Nanobody substitutions against Protein-lysine N-methyltransferase (Chelicerata)

The target is Protein-lysine N-methyltransferase from Chelicerata, and the binder is a nanobody; residues are numbered sequentially along each chain shown, not by an antibody scheme.

Target sequence: MALSSRLSCGHVCDNSSELNPSELGTKTYWEEAYQDELSNFTNHGDVGEVWFGSKNEHRVTTWMLQHAEKASHILDIGCGNGHLLIHLAKEGFTNLTGVDFIENAVTLARKLAAKEAVVVLFEVGDILEQELPCPCFSRKYDFVLDKGTYDAISLCPDNPQEKRMHYLQVVSRILAPGGHFVIVSCNWTQEELTDHFDRELVLVDTIPTPTFSFGGSQGRSVTALVFGFKSSRVKT

Starting binder sequence, the first template: QVQLVESGGGLVRTGGSLRLSCAASGSIISDGTVKWYRQAPGLQREWIATIKSRGGKYYASSVEGRFTGSRENEETVYLYLNNLEPEDTAVYYCEVVNSIRFRIYWGQGTQVTVSS

Computed backbone of the complex, before any changes:
């Protein structure tokens, strides 16, 4: 099922193709992964995996240091073991919230934040739930961060397009006026993400990541983008 | 395109040893967690070892003490199979979970046959 890109002359529809499903799109994979990571931390002090790697995480935190006030309200969706937020806390950010749908991920994140003597609020919650009972989804944030969660949703075998649309609606609702949505993806290009979010958001900045060339074309292993509202006014 | 290559299988007598390898070009191996599985005919696939990119190595109880994983270069992970028994006869697969690329890779497997 090969589709040419939107950039092909008149060939492909405006939609990006769907990704092939992966275990990384399933709750079962992440439950098992964080059960193991929590055990390894408890027994041996192992901190665990930094998804997308420390260099890309550092690029995000560097951008945050340049563009966000330390008192900004920040949510990390799919925070995992909290590594990104713990780093921001060490840099002096004071209003940090992480949410993950995996209970053991949140347990691990709380233990790591305690070990590092930093204050970060971690909550168990699923952004894809219809009613969003988690309190973190009832607040507004100056910055909403996503490192790999949109990718995981996109790799789900069940209705990933519908889930991505719901995800965007929630992000749009919880983003404060003048706020920014920062996303890091290895499965979607800048053009694809811009098109996906076009109903609600517009690209306002990019975070530089390495490029590589082969076969006469350029690509990226990771894309890091910043989105804002199309108008300067208010979804309250 | 196939990006993982398992090798090192073969026929060996009970008590013998083999070294399996799981290899790929680029940073697929060095940045990834390598998991080993095996599947005997008519049985379910069995997890046997995990070799993390950073940190520990973990083994199923059925192979602990006999099998050892090793990262000896950036493109290859080895699984040393010692004191082999007929029950170890299976196709051995490696899986790489690469957290940087957000991808899971599988090899095609390598046959291990242990004769009495």
């Amino acid at each position: 099922m090969a589709l040419s890109s939107r950039l092909s002359c008149g060939h492909v529809c405006d939609n990006s193709s769907e990704l092939n499903p992966s275990e990384l799109g399933t709750k079962t994979y992440w439950e098992e992964a964080y059960q193991d990571e929590l055990s390894n931390f408890t027994n041996h002090g192992d901190v665990g995996e930094v998804w997308f790697g420390s260099k890309n995480e550092h690029r995000v935190t560097t951008w945050m240091l340049q563009h966000a006030e330390k008192a900004s309200h920040i949510l990390d969706i799919g925070c995992g073991n909290g590594h990104l937020l713990i780093h921001l806390a060490k840099e002096g950010f004071t209003n940090l919230t992480g949410v993950d749908f995996i209970e053991n991920a949140v347990t691990l994140a709380r233990k790591l934040a305690a070990k590092e003597a930093v204050v970060v609020l971690f909550e168990v919650g699923d952004i894809l739930e219809q009613e969003l009972p988690c309190p973190c989804f009832s607040r507004k944030y100056d910055f909403v961060l996503d490192k790999g969660t949109y990718d995981a949703i996109s790799l789900c075998p069940d209705n990933p397009q519908e889930k991505r649309m719901h995800y965007l609606q929630v992000v749009s609702r919880i983003l404060a006026p003048g706020g920014h949505f920062v996303i890091v993806s290895c499965n979607w290009t800048q053009e694809e993400l811009t098109d996906h979010f076009d109903r609600e958001l517009v690209l306002v900045d990019t975070i530089p990541t390495p490029t590589f060339s082969f076969g006469g074309s350029q690509g990226r292993s990771v894309t890091a983008l910043v989105f804002g509202f199309k108008s300067s006014r208010v979804k309250t | 395109q196939v990006q993982l290559v398992e090798s090192g299988g073969g026929l060996v007598r009970t008590g013998g040893s083999l070294r399996l390898s799981c290899a790929a070009s680029g940073s697929i191996i060095s940045d990834g967690t390598v998991k080993w599985y095996r599947q005997a005919p008519g049985l379910q696939r069995e997890w046997i070892a995990t070799i993390k990119s950073r940190g520990g190595k973990y083994y199923a109880s059925s192979v602990e003490g006999r099998f050892t994983g090793s990262r000896e270069n950036e493109e290859t992970v080895y699984l040393y199979l010692n004191n082999l028994e007929p029950e170890d006869t299976a196709v051995y697969y490696c899986e790489v979970v690469n957290s940087i690329r957000f991808r899971i890779y599988w090899g095609q497997g390598t046959q291990v046959t242990v004769s009495s």

Every structure, contact and binding outcome described here was computed, and none was measured in the laboratory.

The first mutant carried p.Glu95Tyr/p.Phe102Ile, both in CDR3. Together these substitutions were predicted to render the binder far less potent at binding the target. In the template, the binder's Phe102 sat among the target's Leu24, Trp30, Trp51, Phe52, Asp151, Ala152, Leu155 and Cys186, while the binder's Glu95 lay near the target's Glu23, a pairing of like charges. The mutant's modelled complex was too uncertain to show what either new side chain touched. Ile is smaller than Phe and has no ring, so a poorer fill of this largely hydrophobic site may have contributed, but the pair cannot be separated here. The template stayed as it was.

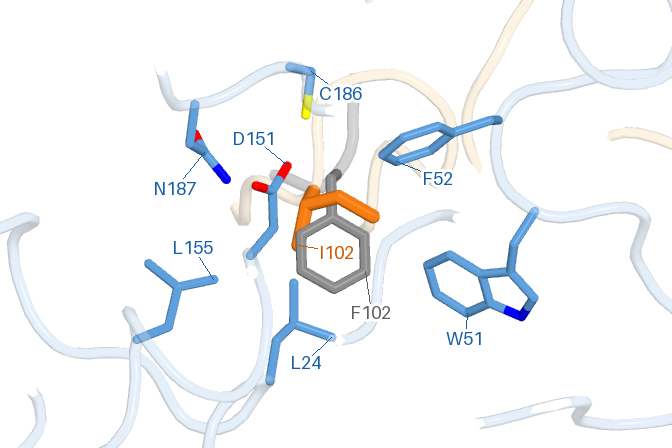
Close-up of p.Phe102Ile, with the old side chain in gray, the new one in orange and the target's Leu24, Trp51, Phe52, Asp151, Leu155, Cys186 and Asn187 in blue. Dashes in these pictures mark polar contacts in a single prediction; a bond that most other predictions lack is treated as absent in the text.

The next mutant had p.Ile100Val, also in CDR3. For this binder, the substitution was predicted to be binding-neutral. The template's Ile100 packed against the target's Phe52, and Val100 did the same. Both side chains are branched and hydrophobic, differing by a single methylene group, which probably explains why so little changed. The substitution was not carried forward.

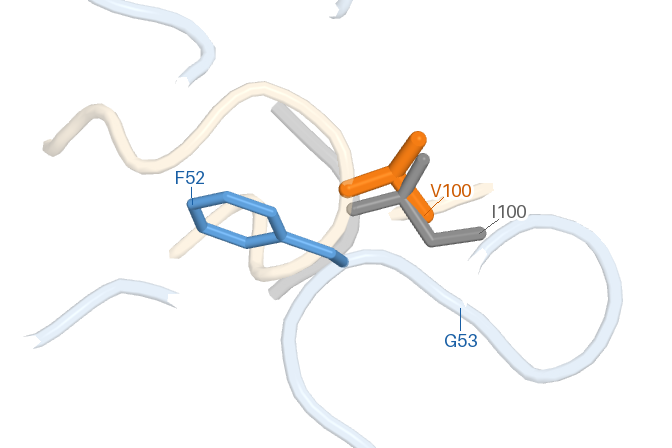
Close-up of p.Ile100Val beside the target's Phe52 and Gly53.

Another CDR3 mutant carried p.Arg103Pro. With this substitution applied to the template, binding was predicted to go down sharply. Arg103 had only a marginal contact with the target's Leu24, so the loss of that contact is unlikely to account for the size of the drop. The model gave no dependable position for Pro103. Proline's ring restricts the backbone, and a disturbed CDR3 shape is a plausible cause. Arg103 was kept.

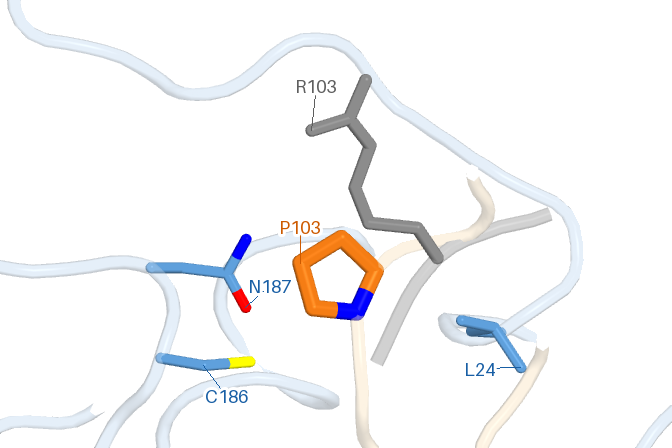
Close-up of p.Arg103Pro near the target's Leu24, Cys186 and Asn187.

Position 102 came up again in a mutant with p.Phe102Leu alone. Note re p.Phe102Leu: it was predicted to weaken affinity for the target, by a plain margin. Phe102 had its broad set of contacts, from the target's Leu24 and Trp51 across to Ala152 and Cys186; the placement of Leu102 was too unsure to compare with it. Leu is hydrophobic but smaller than Phe and not aromatic, so it may have filled the site less well. The template kept Phe102.

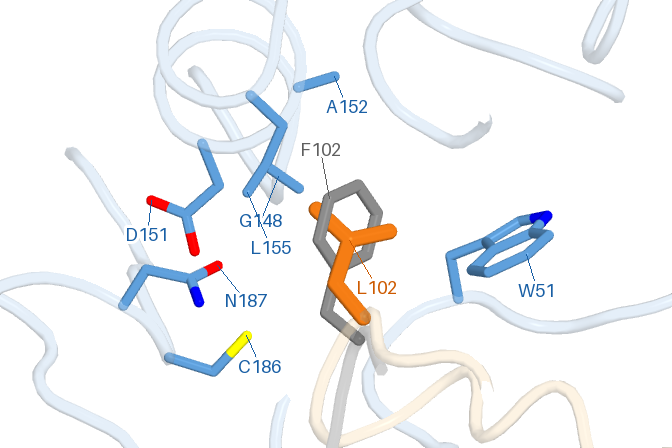
Close-up of p.Phe102Leu with the target's Trp51, Gly148, Asp151, Ala152, Leu155, Cys186 and Asn187.

The following mutant combined p.Asp31Phe in CDR1 with p.Lys52Asp in CDR2. The pair was predicted to render the binder far less potent at binding the target. Asp31 had no lasting contact with the target, whereas Lys52 formed a salt bridge with the target's Glu37. Asp52 would replace that attraction with two negative charges near each other, a likely contributor. Neither new residue was placed reliably, however, and the effect of Phe31 was not isolated. Both substitutions were left out of the template.

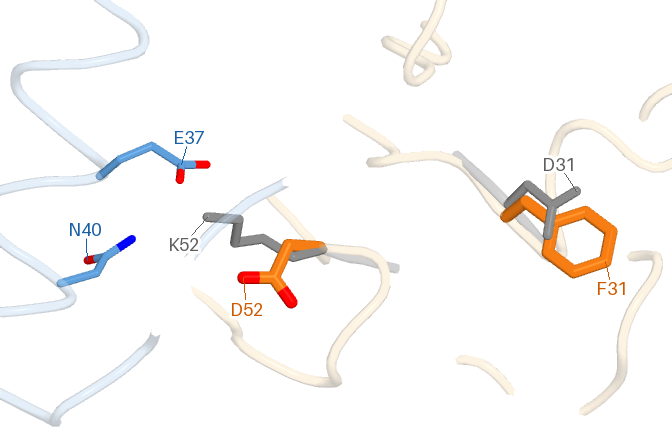
Close-up of p.Asp31Phe/p.Lys52Asp, laid onto the earlier design's pose, with the target's Glu37 and Asn40.

A single CDR3 substitution, p.Ser99Tyr, made the next mutant. For this binder, it was predicted to help binding, by a plain margin. Ser99 had hydrogen-bonded to the target's Glu49, packed on Trp51 and shared a backbone-to-backbone hydrogen bond with Phe52. Tyr99 kept the backbone bond and the Trp51 packing, and exchanged its hydrogen bond to Glu49 for packing against that residue. Nearby, the binder's Ser53 gained hydrogen bonds to Glu49, and Lys52 packed on the target's Asp46. Tyr's larger aromatic surface probably suits Trp51 better than Ser's small side chain. Tyr99 became part of the template.

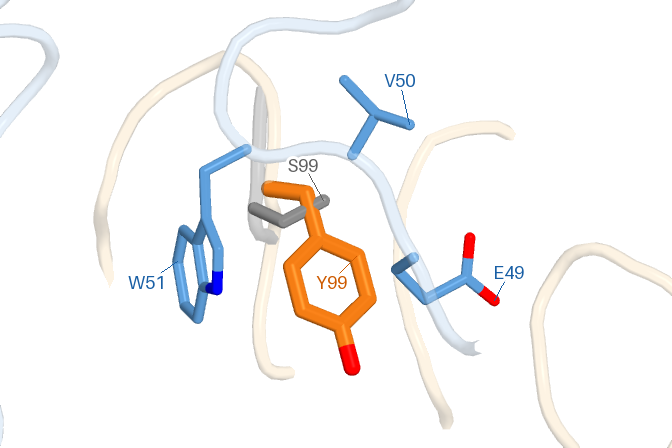
Close-up of p.Ser99Tyr with the target's Glu49, Val50 and Trp51.

On this new template, a mutant was built with p.Arg101Glu in CDR3. With the substitution applied, binding was predicted to stay flat. Arg101 made only slight contact with the target's Cys186, and so did Glu101. Although the side chain's charge was reversed, it had so little contact with the target that the reversal probably mattered little. Arg101 remained in the template.

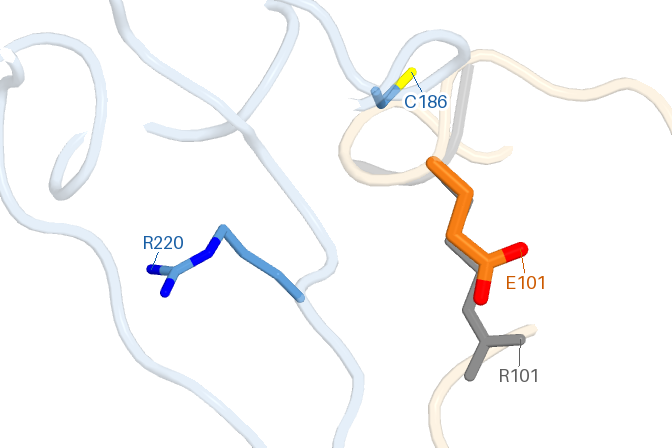
Close-up of p.Arg101Glu with the target's Cys186 and Arg220.

The next mutant joined p.Tyr58Ile in CDR2 to p.Ile100Leu in CDR3. Note re this pair: it was predicted to weaken affinity for the target greatly. Tyr58 had packed on the target's Asn40 and His44 and hydrogen-bonded to Asp46; Ile58 only grazed Asn40. Leu100 still packed on Phe52, but Lys52 lost its packing on Asp46. Ile cannot supply the side-chain hydrogen bond that Tyr made, so position 58 is the likelier source of the loss, though Leu100 was not tested alone. Neither substitution was carried forward.

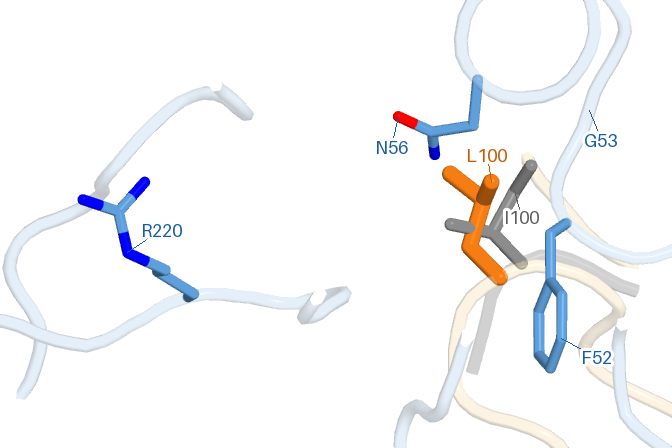
Close-up of p.Ile100Leu with the target's Phe52, Gly53, Asn56 and Arg220.

Next came p.Phe102Ile on its own, now alongside Tyr99. It was predicted to render the binder far less potent at binding the target. Phe102 reached eight target residues, while Ile102 packed only on Trp51, Phe52 and Cys186. The binder's Arg54 gained a salt bridge with Glu49, but this evidently did not make up for the loss in the prediction. The shorter, branched side chain probably left much of the site unfilled. Phe102 stayed in the template.

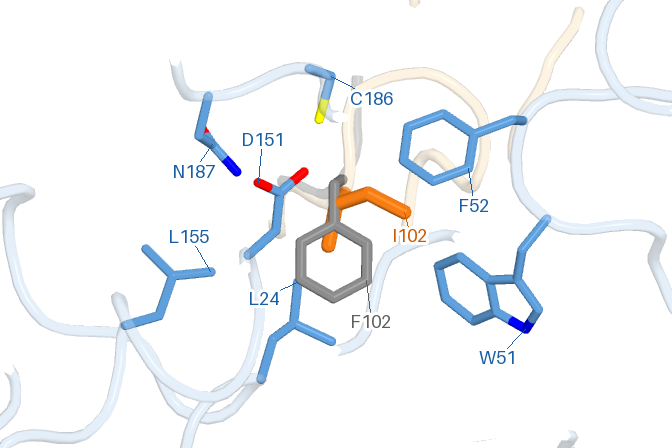
Close-up of p.Phe102Ile in the Tyr99 background, with the target's Leu24, Trp51, Phe52, Asp151, Leu155, Cys186 and Asn187.

The same position was then given p.Phe102Met. For this binder, the substitution was predicted to help binding, by a plain margin. Met102 kept packing on the target's Leu24, Trp51, Phe52, Asp151, Ala152 and Cys186, but gave up Phe102's contacts with Trp30 and Leu155. The contact list alone therefore does not explain the gain. Met's long, flexible, hydrophobic side chain may fit the site better than Phe's rigid ring while reaching further than Ile. Met102 joined Tyr99 in the template.

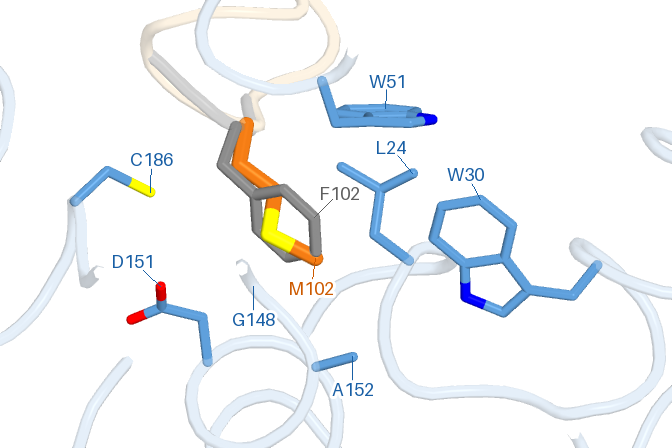
Close-up of p.Phe102Met with the target's Leu24, Trp30, Trp51, Gly148, Asp151, Ala152 and Cys186.

A CDR2 mutant followed, with p.Ser53Tyr. With this substitution applied, binding was predicted to stay flat. Ser53 made two kinds of hydrogen bond to the target's Glu49, one from its backbone and one from its side chain. Tyr53 kept the backbone bond and packed on Glu49, but lost the side-chain bond. The added packing may roughly have offset that loss. Ser53 was retained.

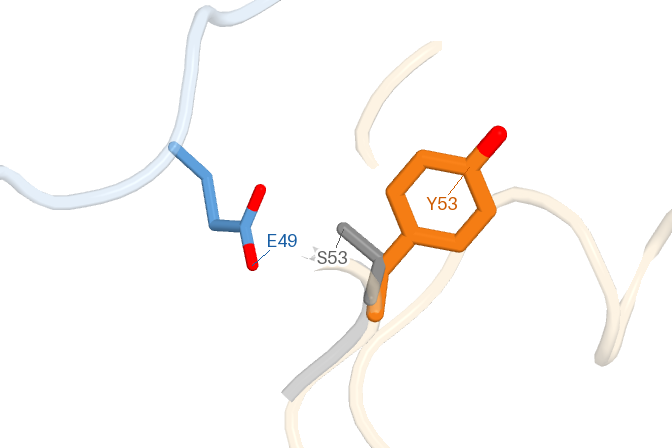
Close-up of p.Ser53Tyr with the target's Glu49.

Position 58 in CDR2 was revisited with p.Tyr58Lys. Note re p.Tyr58Lys: it was predicted to weaken affinity for the target greatly. The packing on the target's Asn40 and His44 and the hydrogen bond to Asp46 all went. Lys58 formed a salt bridge with Asp36 instead, while the binder's Lys52 lost its own salt bridge with Asp46. One new charge pair probably could not replace Tyr58's combination of aromatic packing and hydrogen bonding. Tyr58 stayed.

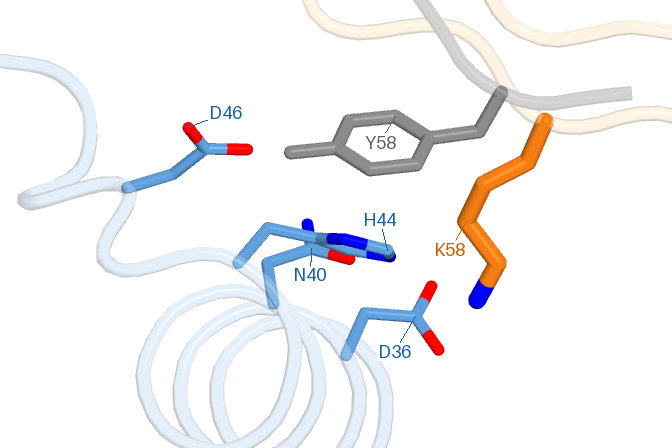
Close-up of p.Tyr58Lys with the target's Asp36, Asn40, His44 and Asp46.

Two CDR2 substitutions, p.Ser53Thr/p.Gly56Ile, were made together in the next mutant. They were predicted to render the binder more potent at binding the target, by a plain margin. Thr53 preserved both of Ser53's hydrogen bonds to Glu49 and added packing on that residue. Ile56 packed on the target's Asp46, where Gly56 had made only fleeting contact. Thr keeps Ser's hydroxyl and adds a methyl group, and Ile supplies a side chain where Gly has none, so both may have contributed; their shares are unknown. Both entered the template.

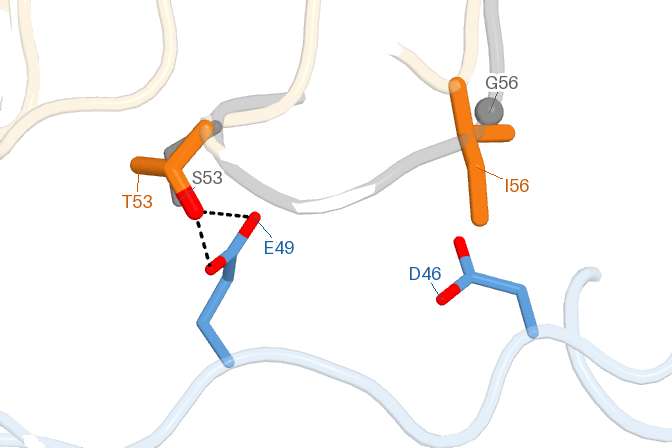
Close-up of p.Ser53Thr/p.Gly56Ile with the target's Asp46 and Glu49.

The last mutant paired p.Tyr58Asp in CDR2 with p.Tyr99Trp in CDR3. For this binder, the pair was predicted to hinder binding severely. Tyr58 had packed on the target's Asn40, His44 and Asp46 and hydrogen-bonded to Asp46; Asp58 made only faint contact with Asn40 and His44. Trp99 kept all of Tyr99's listed contacts. Elsewhere, Ile56 gained packing on His44, but Lys52 lost packing on Glu49, and Thr53 lost its backbone hydrogen bond to Glu49 and its packing there. A negative charge close to Asp46 is a likely part of the problem, although Trp99 was not tested separately. The template was unchanged.

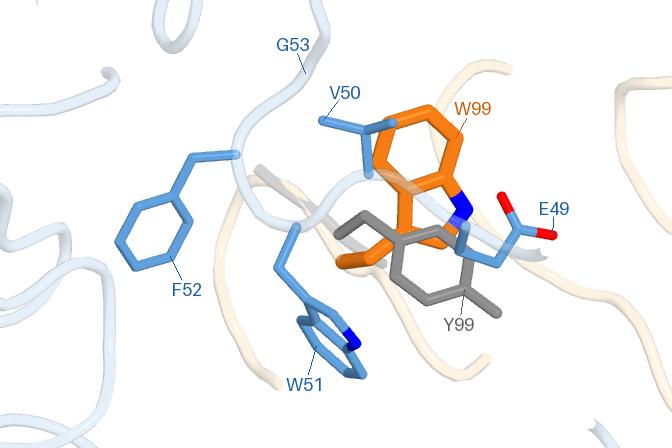
Close-up of p.Tyr99Trp with the target's Glu49, Val50, Trp51, Phe52 and Gly53.

The best design overall was therefore the template carrying p.Ser53Thr/p.Gly56Ile/p.Ser99Tyr/p.Phe102Met, predicted to bind far better than the starting binder.

Final binder sequence: QVQLVESGGGLVRTGGSLRLSCAASGSIISDGTVKWYRQAPGLQREWIATIKTRGIKYYASSVEGRFTGSRENEETVYLYLNNLEPEDTAVYYCEVVNYIRMRIYWGQGTQVTVSS

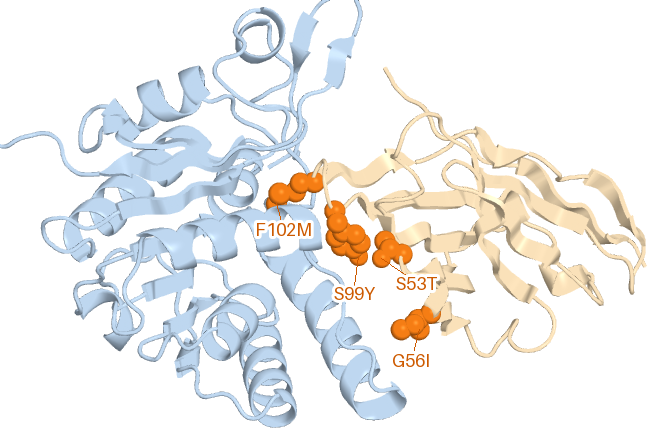
The whole final complex, with the target in pale blue, the binder in pale orange and the side chains that differ from the start as orange spheres.

Taken together, the predictions favor a binder that fills the target's hydrophobic site around Leu24, Trp51, Phe52, Ala152 and Cys186 from position 102. Met was favored there over Phe, while the smaller Leu and Ile fared worse. At position 99, Tyr was favored over Ser beside Glu49 and Trp51; Trp remains unresolved. Position 58 calls for Tyr, which both packs on Asn40 and His44 and hydrogen-bonds to Asp46. Every mutant lacking it was predicted to bind far worse, though only Lys was tested alone.

Near the target's acidic Glu37 and Asp46, a positive charge at position 52 looks suitable, and Asp is best avoided, with the caution that it was tried only alongside Phe31. Position 53 suits a small hydroxyl side chain facing Glu49, and position 56 a hydrophobic one beside Asp46, but Thr53 and Ile56 share their credit. Position 100 accepts Ile or Val against Phe52, and position 101 tolerates either charge. Proline at 103 is best avoided. Glu95, close to the target's Glu23, remains an open question, because its only replacement was tested together with Ile102.